# Fitting a minibinder to the ribonuclease P protein component

This site on the ribonuclease P protein component poses a mixed chemical problem. Lysines and arginines surround a nonpolar patch, so a binder has to cover greasy surface while accommodating positive charge and exposed backbone. All structures and binding effects described here are computed rather than measured.

Target sequence: MTPPETPTSGTATQGTESPAVSVCLDVMKKRSDFLAAARARKQGTKAMMVQARKRRATESVDPDVIRIGYTCSKKVGNAVARNRAKRRMREVARLVLPKVGKPGWDYVLIGRRDETAVRDFVSLQGDLKYALKKLHSDG

Starting binder, 83 residues: NLKEVFRRLDDFISENIDLVEKGDLEIKKAFIDLMKELASENGYSFDVSELEEDFGSDDFFYESYVEFQDFFKDKSKSLDYVQ

Backbone model:
Amino acid sequence: MTPPETPTSGTATQGTESPAVSVCLDVMKKRSDFLAAARARKQGTKAMMVQARKRRATESVDPDVIRIGYTCSKKVGNAVARNRAKRRMREVARLVLPKVGKPGWDYVLIGRRDETAVRDFVSLQGDLKYALKKLHSDG
Amino acid sequence: NLKEVFRRLDDFISENIDLVEKGDLEIKKAFIDLMKELASENGYSFDVSELEEDFGSDDFFYESYVEFQDFFKDKSKSLDYVQ
Repeated sequence: MTPPETPTSGTATQGTESPAVSVCLDVMKKRSDFLAAARARKQGTKAMMVQARKRRATESVDPDVIRIGYTCSKKVGNAVARNRAKRRMREVARLVLPKVGKPGWDYVLIGRRDETAVRDFVSLQGDLKYALKKLHSDG
Repeated sequence: NLKEVFRRLDDFISENIDLVEKGDLEIKKAFIDLMKELASENGYSFDVSELEEDFGSDDFFYESYVEFQDFFKDKSKSLDYVQ
């Protein structure tokens, strides 16, 4: 029976190189990061509000990383309703942000009562794409 | 003016950042007390009763900040969405 211990392998591992540019999505967790986005531009859609900010070069976050945060308006409801809305926004963000998100930017997706949880999934993706188009093109 | 209001909120956050990150209850109370003060200084009354019901929320600071921004939306175009 092989022990379950994860081996600390030697240094001989050489992975096949991927293209140098890799879009990484990190989930924002710090309250201060969300508050920084609260000051930034926002764009409403039918099923969500989106805020976006370009990080400053002085911040200690990898400039090639896209960060994404999820939250809900108090009007969404109880914890179950809020978690459902957040889950749907995470699913949409995972598909859309690698394609249209910008490296070095933070995005916050804010769920809305009823609409985030029930909107057709393709339409929800369209909402996020629309919001990003507006937020990226307006100064 | 409105930019000064949010500068003072931002200063409060920066001065208390460790407690904000911990979700400290007394800092939550001080935060909404500052919002009430800032609104009052500008001739308005900001109702914090719904915010006080949500002190246990992980989203308290963000949502309270956004609620305060929305409170001023009809009073100043500087809070309107940029084009």

In the starting model, binder helices 1 and 4 supply most of the interface. Binder I13, F61, Y62 and Y65 cover the patch around target F34, L35 and A38, while acidic side chains reach the surrounding charges. Each mutant is built from, and compared with, the working design, meaning the best one so far.

## Mutant 1: E21R

Binder E21, in helix 1, lies against target K30 and S32 and hydrogen-bonds to the R31 and S32 backbone and the S32 side chain. The swap brings a large predicted loss, with no reliable binding geometry. Arginine probably cannot replace those hydrogen bonds, and it puts positive charge beside K30 and R31.

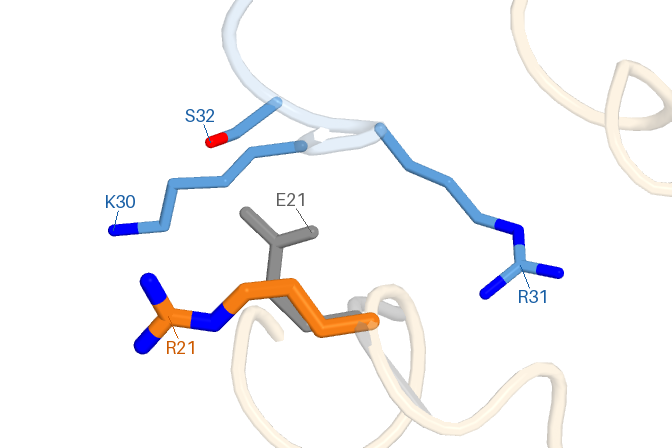
E21R overlaid on the earlier pose near target K30, R31 and S32, with the old side chain gray, the new one orange and target residues blue. Throughout, dashed lines are the polar contacts of just the one model drawn; a bond that most other predictions lack is treated as absent in the text.

## Mutant 2: K22W

Next door, binder K22 only grazes target R31. Tryptophan is computed to be strongly unfavorable, and the complex becomes uncertain. The bulky ring may disturb the neighboring hydrogen bonds, though the old contact explains little.

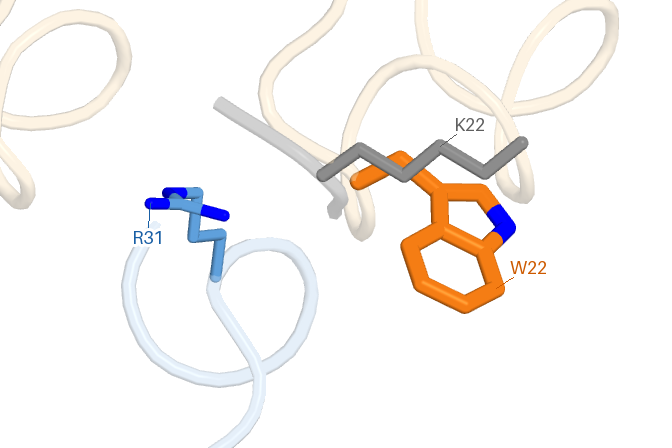
K22W beside target R31.

## Mutant 3: E21D

This swap shortens the binder glutamate that hydrogen-bonds to target R31 and S32. The result is a large predicted gain. D21 keeps those bonds and the K30 contact but no longer nestles against S32. Elsewhere, binder D54 leaves target K74, and binder D58 loses its backbone hydrogen bond to R31.

The contacts alone don't explain the gain, but a shorter, less flexible acid may hold the same bonds at a lower entropic cost. E21D enters the working design.

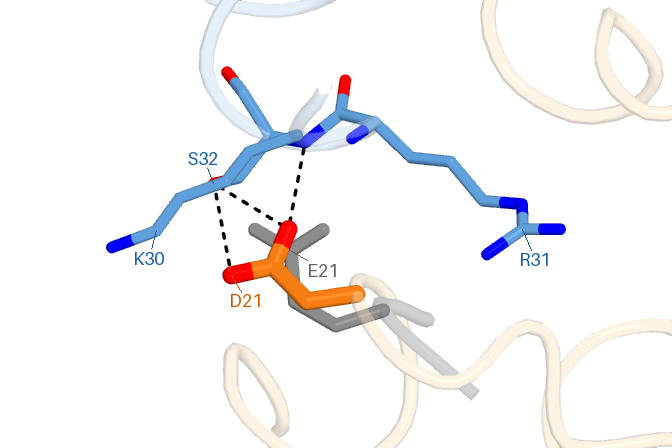
E21D with target K30, R31 and S32.

## Mutant 4: D59E

Binder D59, in helix 4, hydrogen-bonds to target T71 and forms a salt bridge with K86. Lengthening it is predicted to diminish binding. E59 retains the bridge but merely rests against T71, suggesting that aspartate has the better reach for both partners.

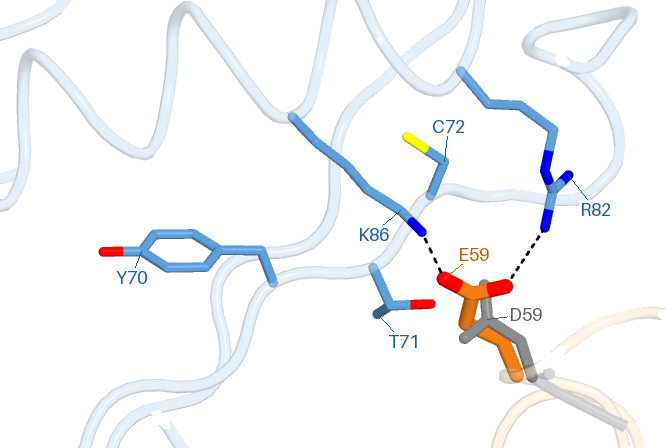
D59E among target Y70, T71, C72, R82 and K86.

## Mutant 5: D21V, D59T, Y62F, E67Y

Binder D21 bonds to target R31 and S32, and binder D59 to T71 and K86. Binder Y62 covers target F34, A38, T71 and I110 and hydrogen-bonds to Q51, while E67 has no lasting partner. Together the swaps are computed to be strongly unfavorable, leaving no dependable pose. Removing the D21 carboxylate is a plausible cause, but the effects cannot be separated.

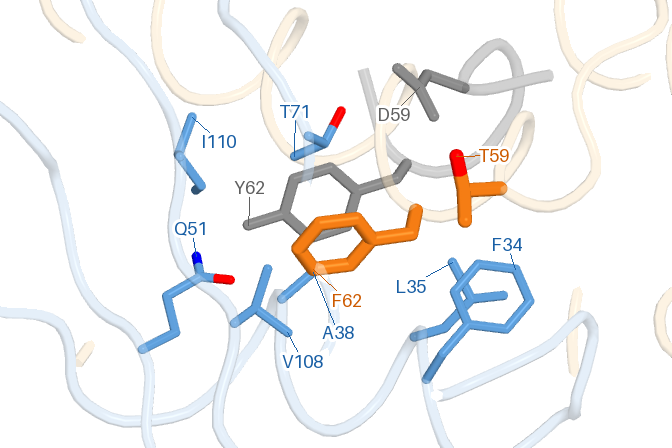
Y62F and D59T with target F34, L35, A38, Q51, T71, V108 and I110.

## Mutant 6: D70N

Binder D70, in helix 4, pairs with target K42 in the starting model but has no steady partner in the working design. Predicted binding is essentially unchanged. N70 finds no partner either, so the charge seems dispensable here. The working design keeps D70.

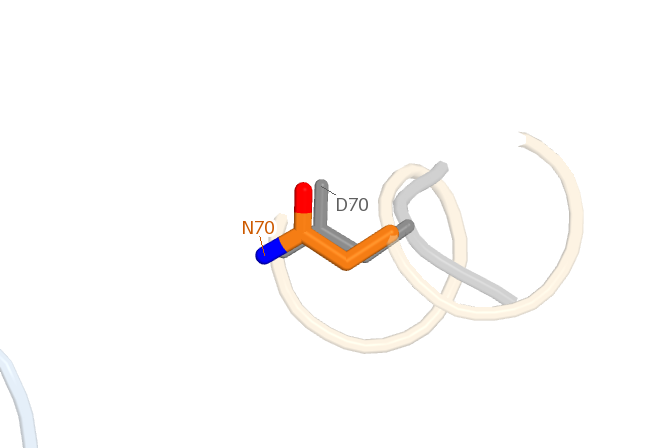
D70N, with no target residue close enough to draw.

## Mutant 7: V20N

Binder V20, in helix 1, lightly brushes target R31, S32 and L35. A large predicted loss follows, and the binder has no clear placement. A polar amide probably suits the space beside L35 poorly and may also weaken the helix.

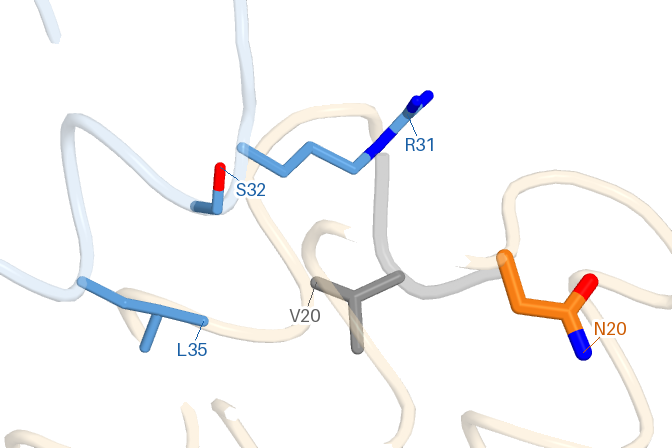
V20N overlaid on the earlier pose near target R31, S32 and L35.

## Mutant 8: V20Y

The same binder valine, at the edge of target R31, S32 and L35, now becomes aromatic. This is predicted to diminish binding sharply, again without a trustworthy pose. Tyrosine may simply be too big, which would make size matter here as well as polarity.

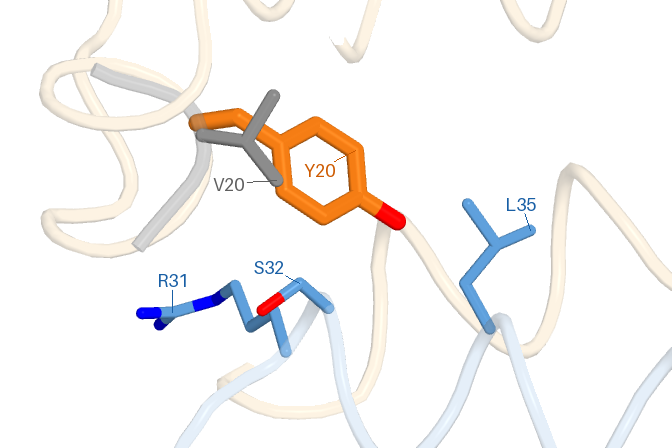
V20Y near target R31, S32 and L35.

## Mutant 9: D33N, D58E, Y62F, E63Y

Binder D33, in helix 2, has no regular target contact, and loop residue D58 pairs with target R31. In helix 4, Y62 covers the patch and bonds to target Q51, while E63 touches target S73. The combination gives a large predicted loss.

N33 remains unengaged, and E58 trades the R31 salt bridge for a backbone hydrogen bond. F62 keeps the packing but cannot hydrogen-bond to Q51. Y63 bonds to the target C72 backbone and lies against S73 and K74, while binder D59 loses its K86 bridge. The missing polar links may outweigh the additions, but no single swap can be blamed.

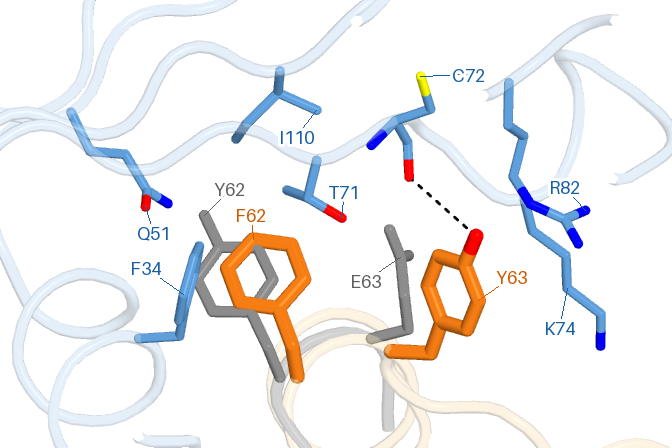
Y62F and E63Y with target F34, Q51, T71, C72, K74, R82 and I110.

## Mutant 10: R7P, G23E, E63V, Y65K

Binder R7, in helix 1, has no stable contact, and loop residue G23 skims target R31. Binder E63 meets target S73, and Y65 spans L35, A38 and R39. The set is computed to be highly unfavorable, and no convincing complex emerges. Proline in a helix and lysine facing R39 are both reasonable suspects.

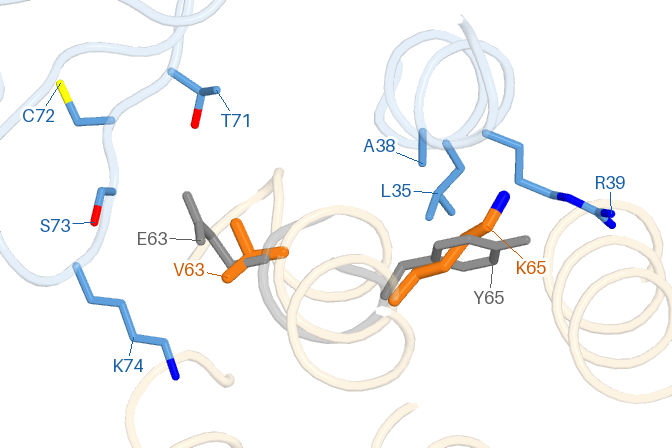
E63V and Y65K overlaid on the earlier pose with target L35, A38, R39, T71, C72, S73 and K74.

## Mutant 11: G23S

Binder G23 sits in the loop after helix 1, just within reach of target R31. Serine produces a large predicted loss and an unresolved binding mode. So faint a contact doesn't account for this, but the turn may need a backbone conformation that favors glycine.

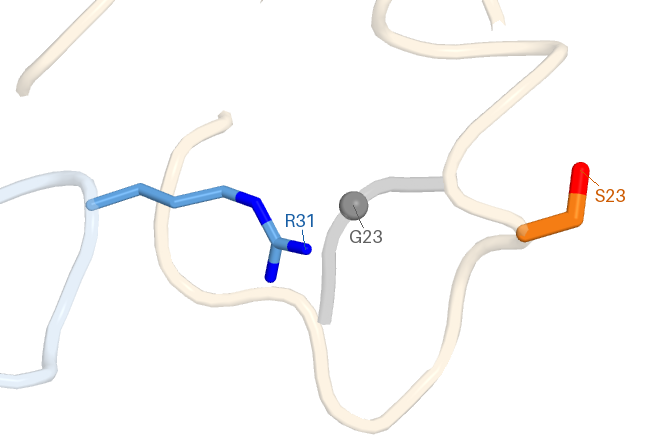
G23S overlaid on the earlier pose beside target R31.

## Mutant 12: E63K

Binder E63 rests against target S73. Reversing its charge is predicted to diminish binding greatly, and the pose becomes unreliable. Repulsion from nearby target K74 and R82 is a likely reason.

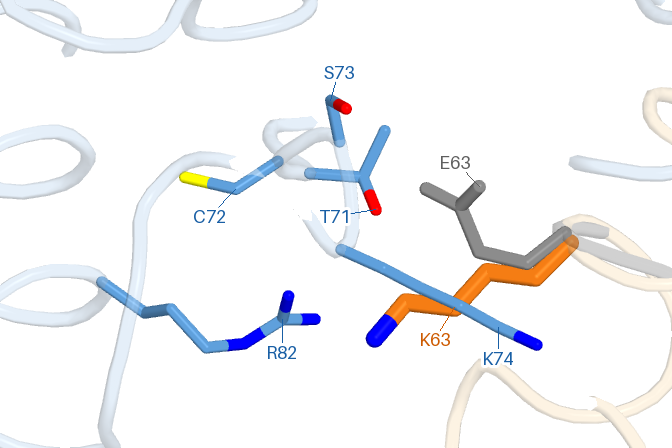
E63K overlaid on the earlier pose near target T71, C72, S73, K74 and R82.

## Mutant 13: Y62A

Binder Y62 contacts target F34, A38, T71 and I110 and hydrogen-bonds to Q51. Trimming it to alanine causes a large predicted loss. Of those partners, A62 reaches only F34. Binder D21 also loses K30, and D59 loses its T71 bond. New contacts from binder L51 and E63 to target K74, and from D58 to R31, apparently cannot make up for the vacated space.

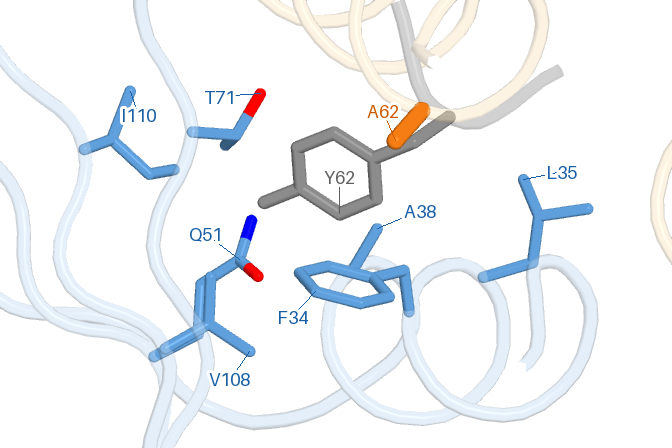
Y62A with target F34, L35, A38, Q51, T71, V108 and I110.

## Mutant 14: E63Y

Binder E63, whose only steady partner is target S73, now becomes tyrosine on its own. The swap is predicted to boost binding. Y63 lies along target T71, C72 and S73, hydrogen-bonding to T71 and to the C72 and S73 backbone. Binder D54 regains K74 and D58 regains its backbone bond to R31, although D59 loses the K86 bridge.

A broad ring with a hydroxyl seems to suit this stretch, even at the price of a negative charge. The loss in mutant 9 therefore probably arose from the accompanying swaps or their combination. E63Y is carried forward.

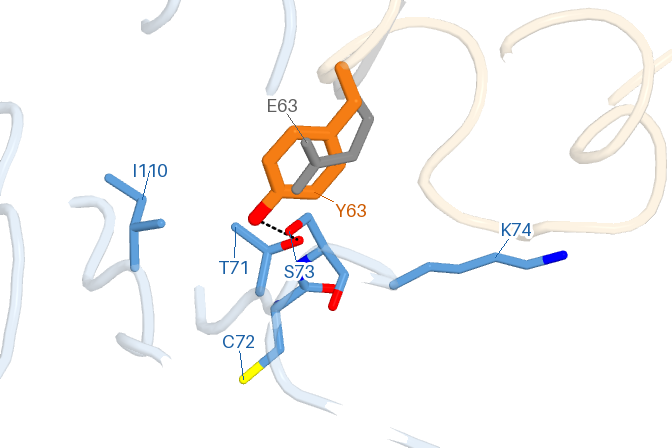
E63Y with target T71, C72, S73, K74 and I110.

## Mutant 15: K73E

Binder K73, in helix 4, makes no persistent target contact. Glutamate is computed to be unfavorable. E73 makes none either, so the contacts offer no explanation. Extra negative charge evidently isn't an automatic benefit against this basic target.

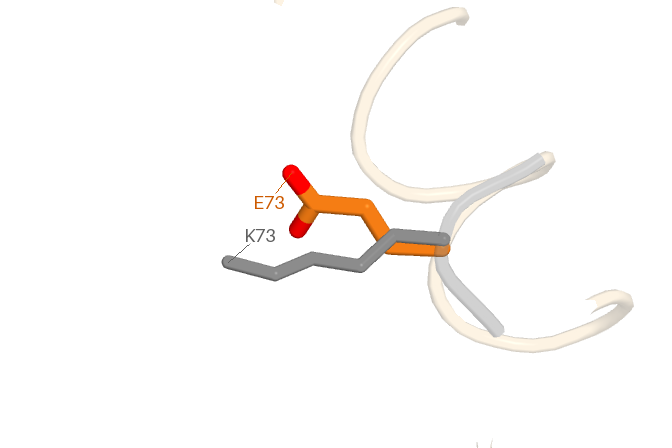
K73E, with no target residue near enough to show.

## Mutant 16: D10N, D11S, V20I, Y62H

In binder helix 1, D10 forms a salt bridge with target R39, D11 is unengaged, and V20 grazes R31, S32 and L35. Binder Y62 covers the patch and bonds to target Q51. The four swaps deliver a predicted gain.

N10 touches R39 without the bridge, S11 stays free, and I20 settles against L35. H62 contacts F34, T71, V108 and I110 and hydrogen-bonds to both Q51 and T71. Binder E53 picks up target K74, and D59 rests on T71 and bonds to the C72 backbone. Meanwhile, binder I17 leaves S32, D54 loses a K74 salt bridge, and D58 loses its backbone bond to R31.

Fuller packing at 20 and a polar ring at 62 may both help, but neither is tested alone. All four swaps join the working design.

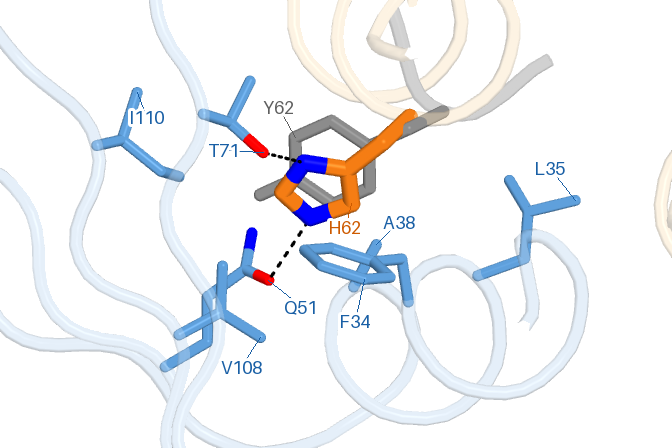
Y62H with target F34, L35, A38, Q51, T71, V108 and I110.

## Mutant 17: Y65F

Binder Y65, in helix 4, lies across target L35, A38 and R39. Removing its hydroxyl leads to a predicted loss. F65 keeps the same partners, and binder N10 and D59 gain hydrogen bonds to R39 and T71, respectively. However, binder H62 loses its T71 bond and V108 contact, and E53 leaves K74. A subtle shift in seating may be responsible, since the contacts at 65 don't explain it.

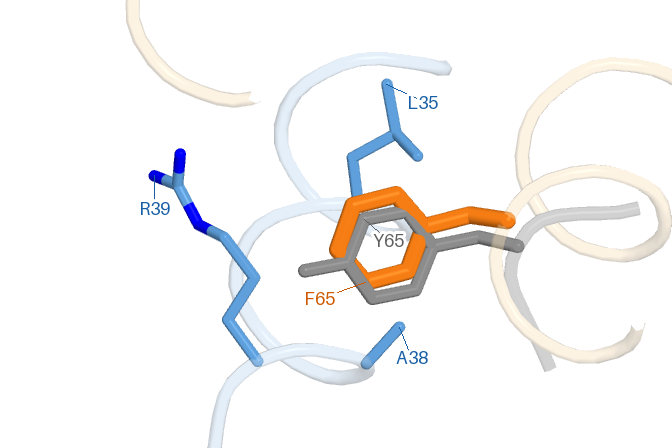
Y65F against target L35, A38 and R39.

## Mutant 18: G23E, E50V, Y65N, D70S

Binder G23 and helix 3 residue E50 make glancing contact with target R31 and K75, respectively. Binder Y65 covers L35, A38 and R39, and D70 now pairs with K42. The group is predicted to diminish binding severely, with no credible pose. Losing the glycine fits mutant 11, and losing the ring probably hurts too, but their shares are unknown.

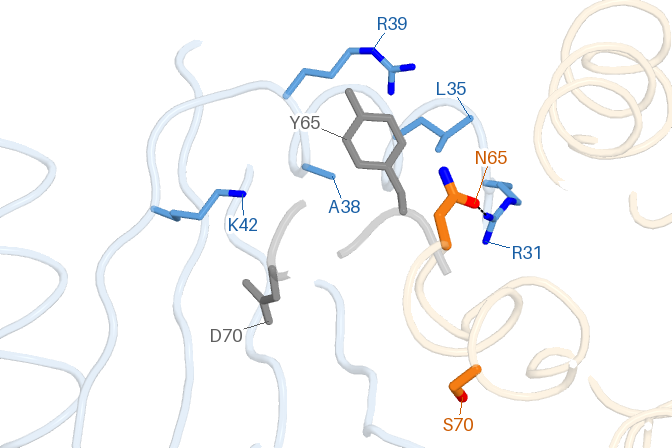
Y65N and D70S with target R31, L35, A38, R39 and K42.

## The final design

Mutant 16 is the best overall, carrying D10N, D11S, V20I, E21D, Y62H and E63Y. It shows a large predicted gain over the start, and its interface is modelled with confidence.

Final sequence: NLKEVFRRLNSFISENIDLIDKGDLEIKKAFIDLMKELASENGYSFDVSELEEDFGSDDFFHYSYVEFQDFFKDKSKSLDYVQ

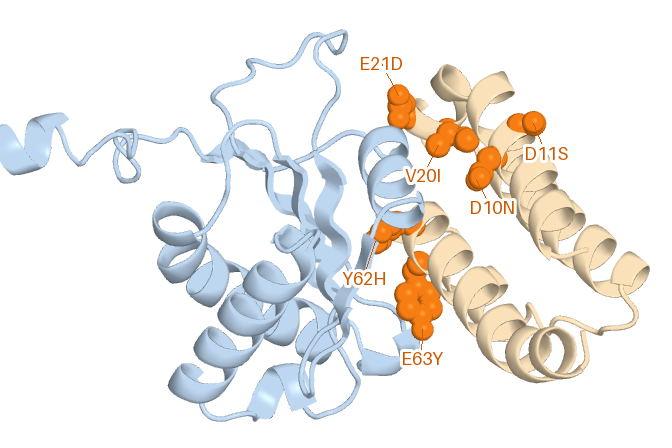
The final complex, with the target pale blue, the binder pale orange and side chains that differ from the start as orange spheres.

## What this target wants

The predictions favor a short acid at binder position 21, bonding to target R31 and S32, with a medium-sized aliphatic residue at 20 and glycine at 23. Binder I13, I20, F61 and Y65 cover target L35, and tyrosine is preferred to phenylalanine at 65.

Position 62 appears to need a ring that can both fill the space by target F34 and I110 and hydrogen-bond to Q51, as histidine or tyrosine does. Tyrosine at 63 suits target T71 through S73, and aspartate is favored over glutamate at 59. Around the rim, binder E53, D58, D59, E67 and D70 pair with target K74, R31, K86, K75 and K42, respectively, although several of these bridges come and go between models.

The predictions argue against positive charge at 21 or 63, asparagine or tyrosine at 20, tryptophan at 22, replacing G23, and stripping the ring from 62. They favor acids placed against specific partners over simply making the binder more negative.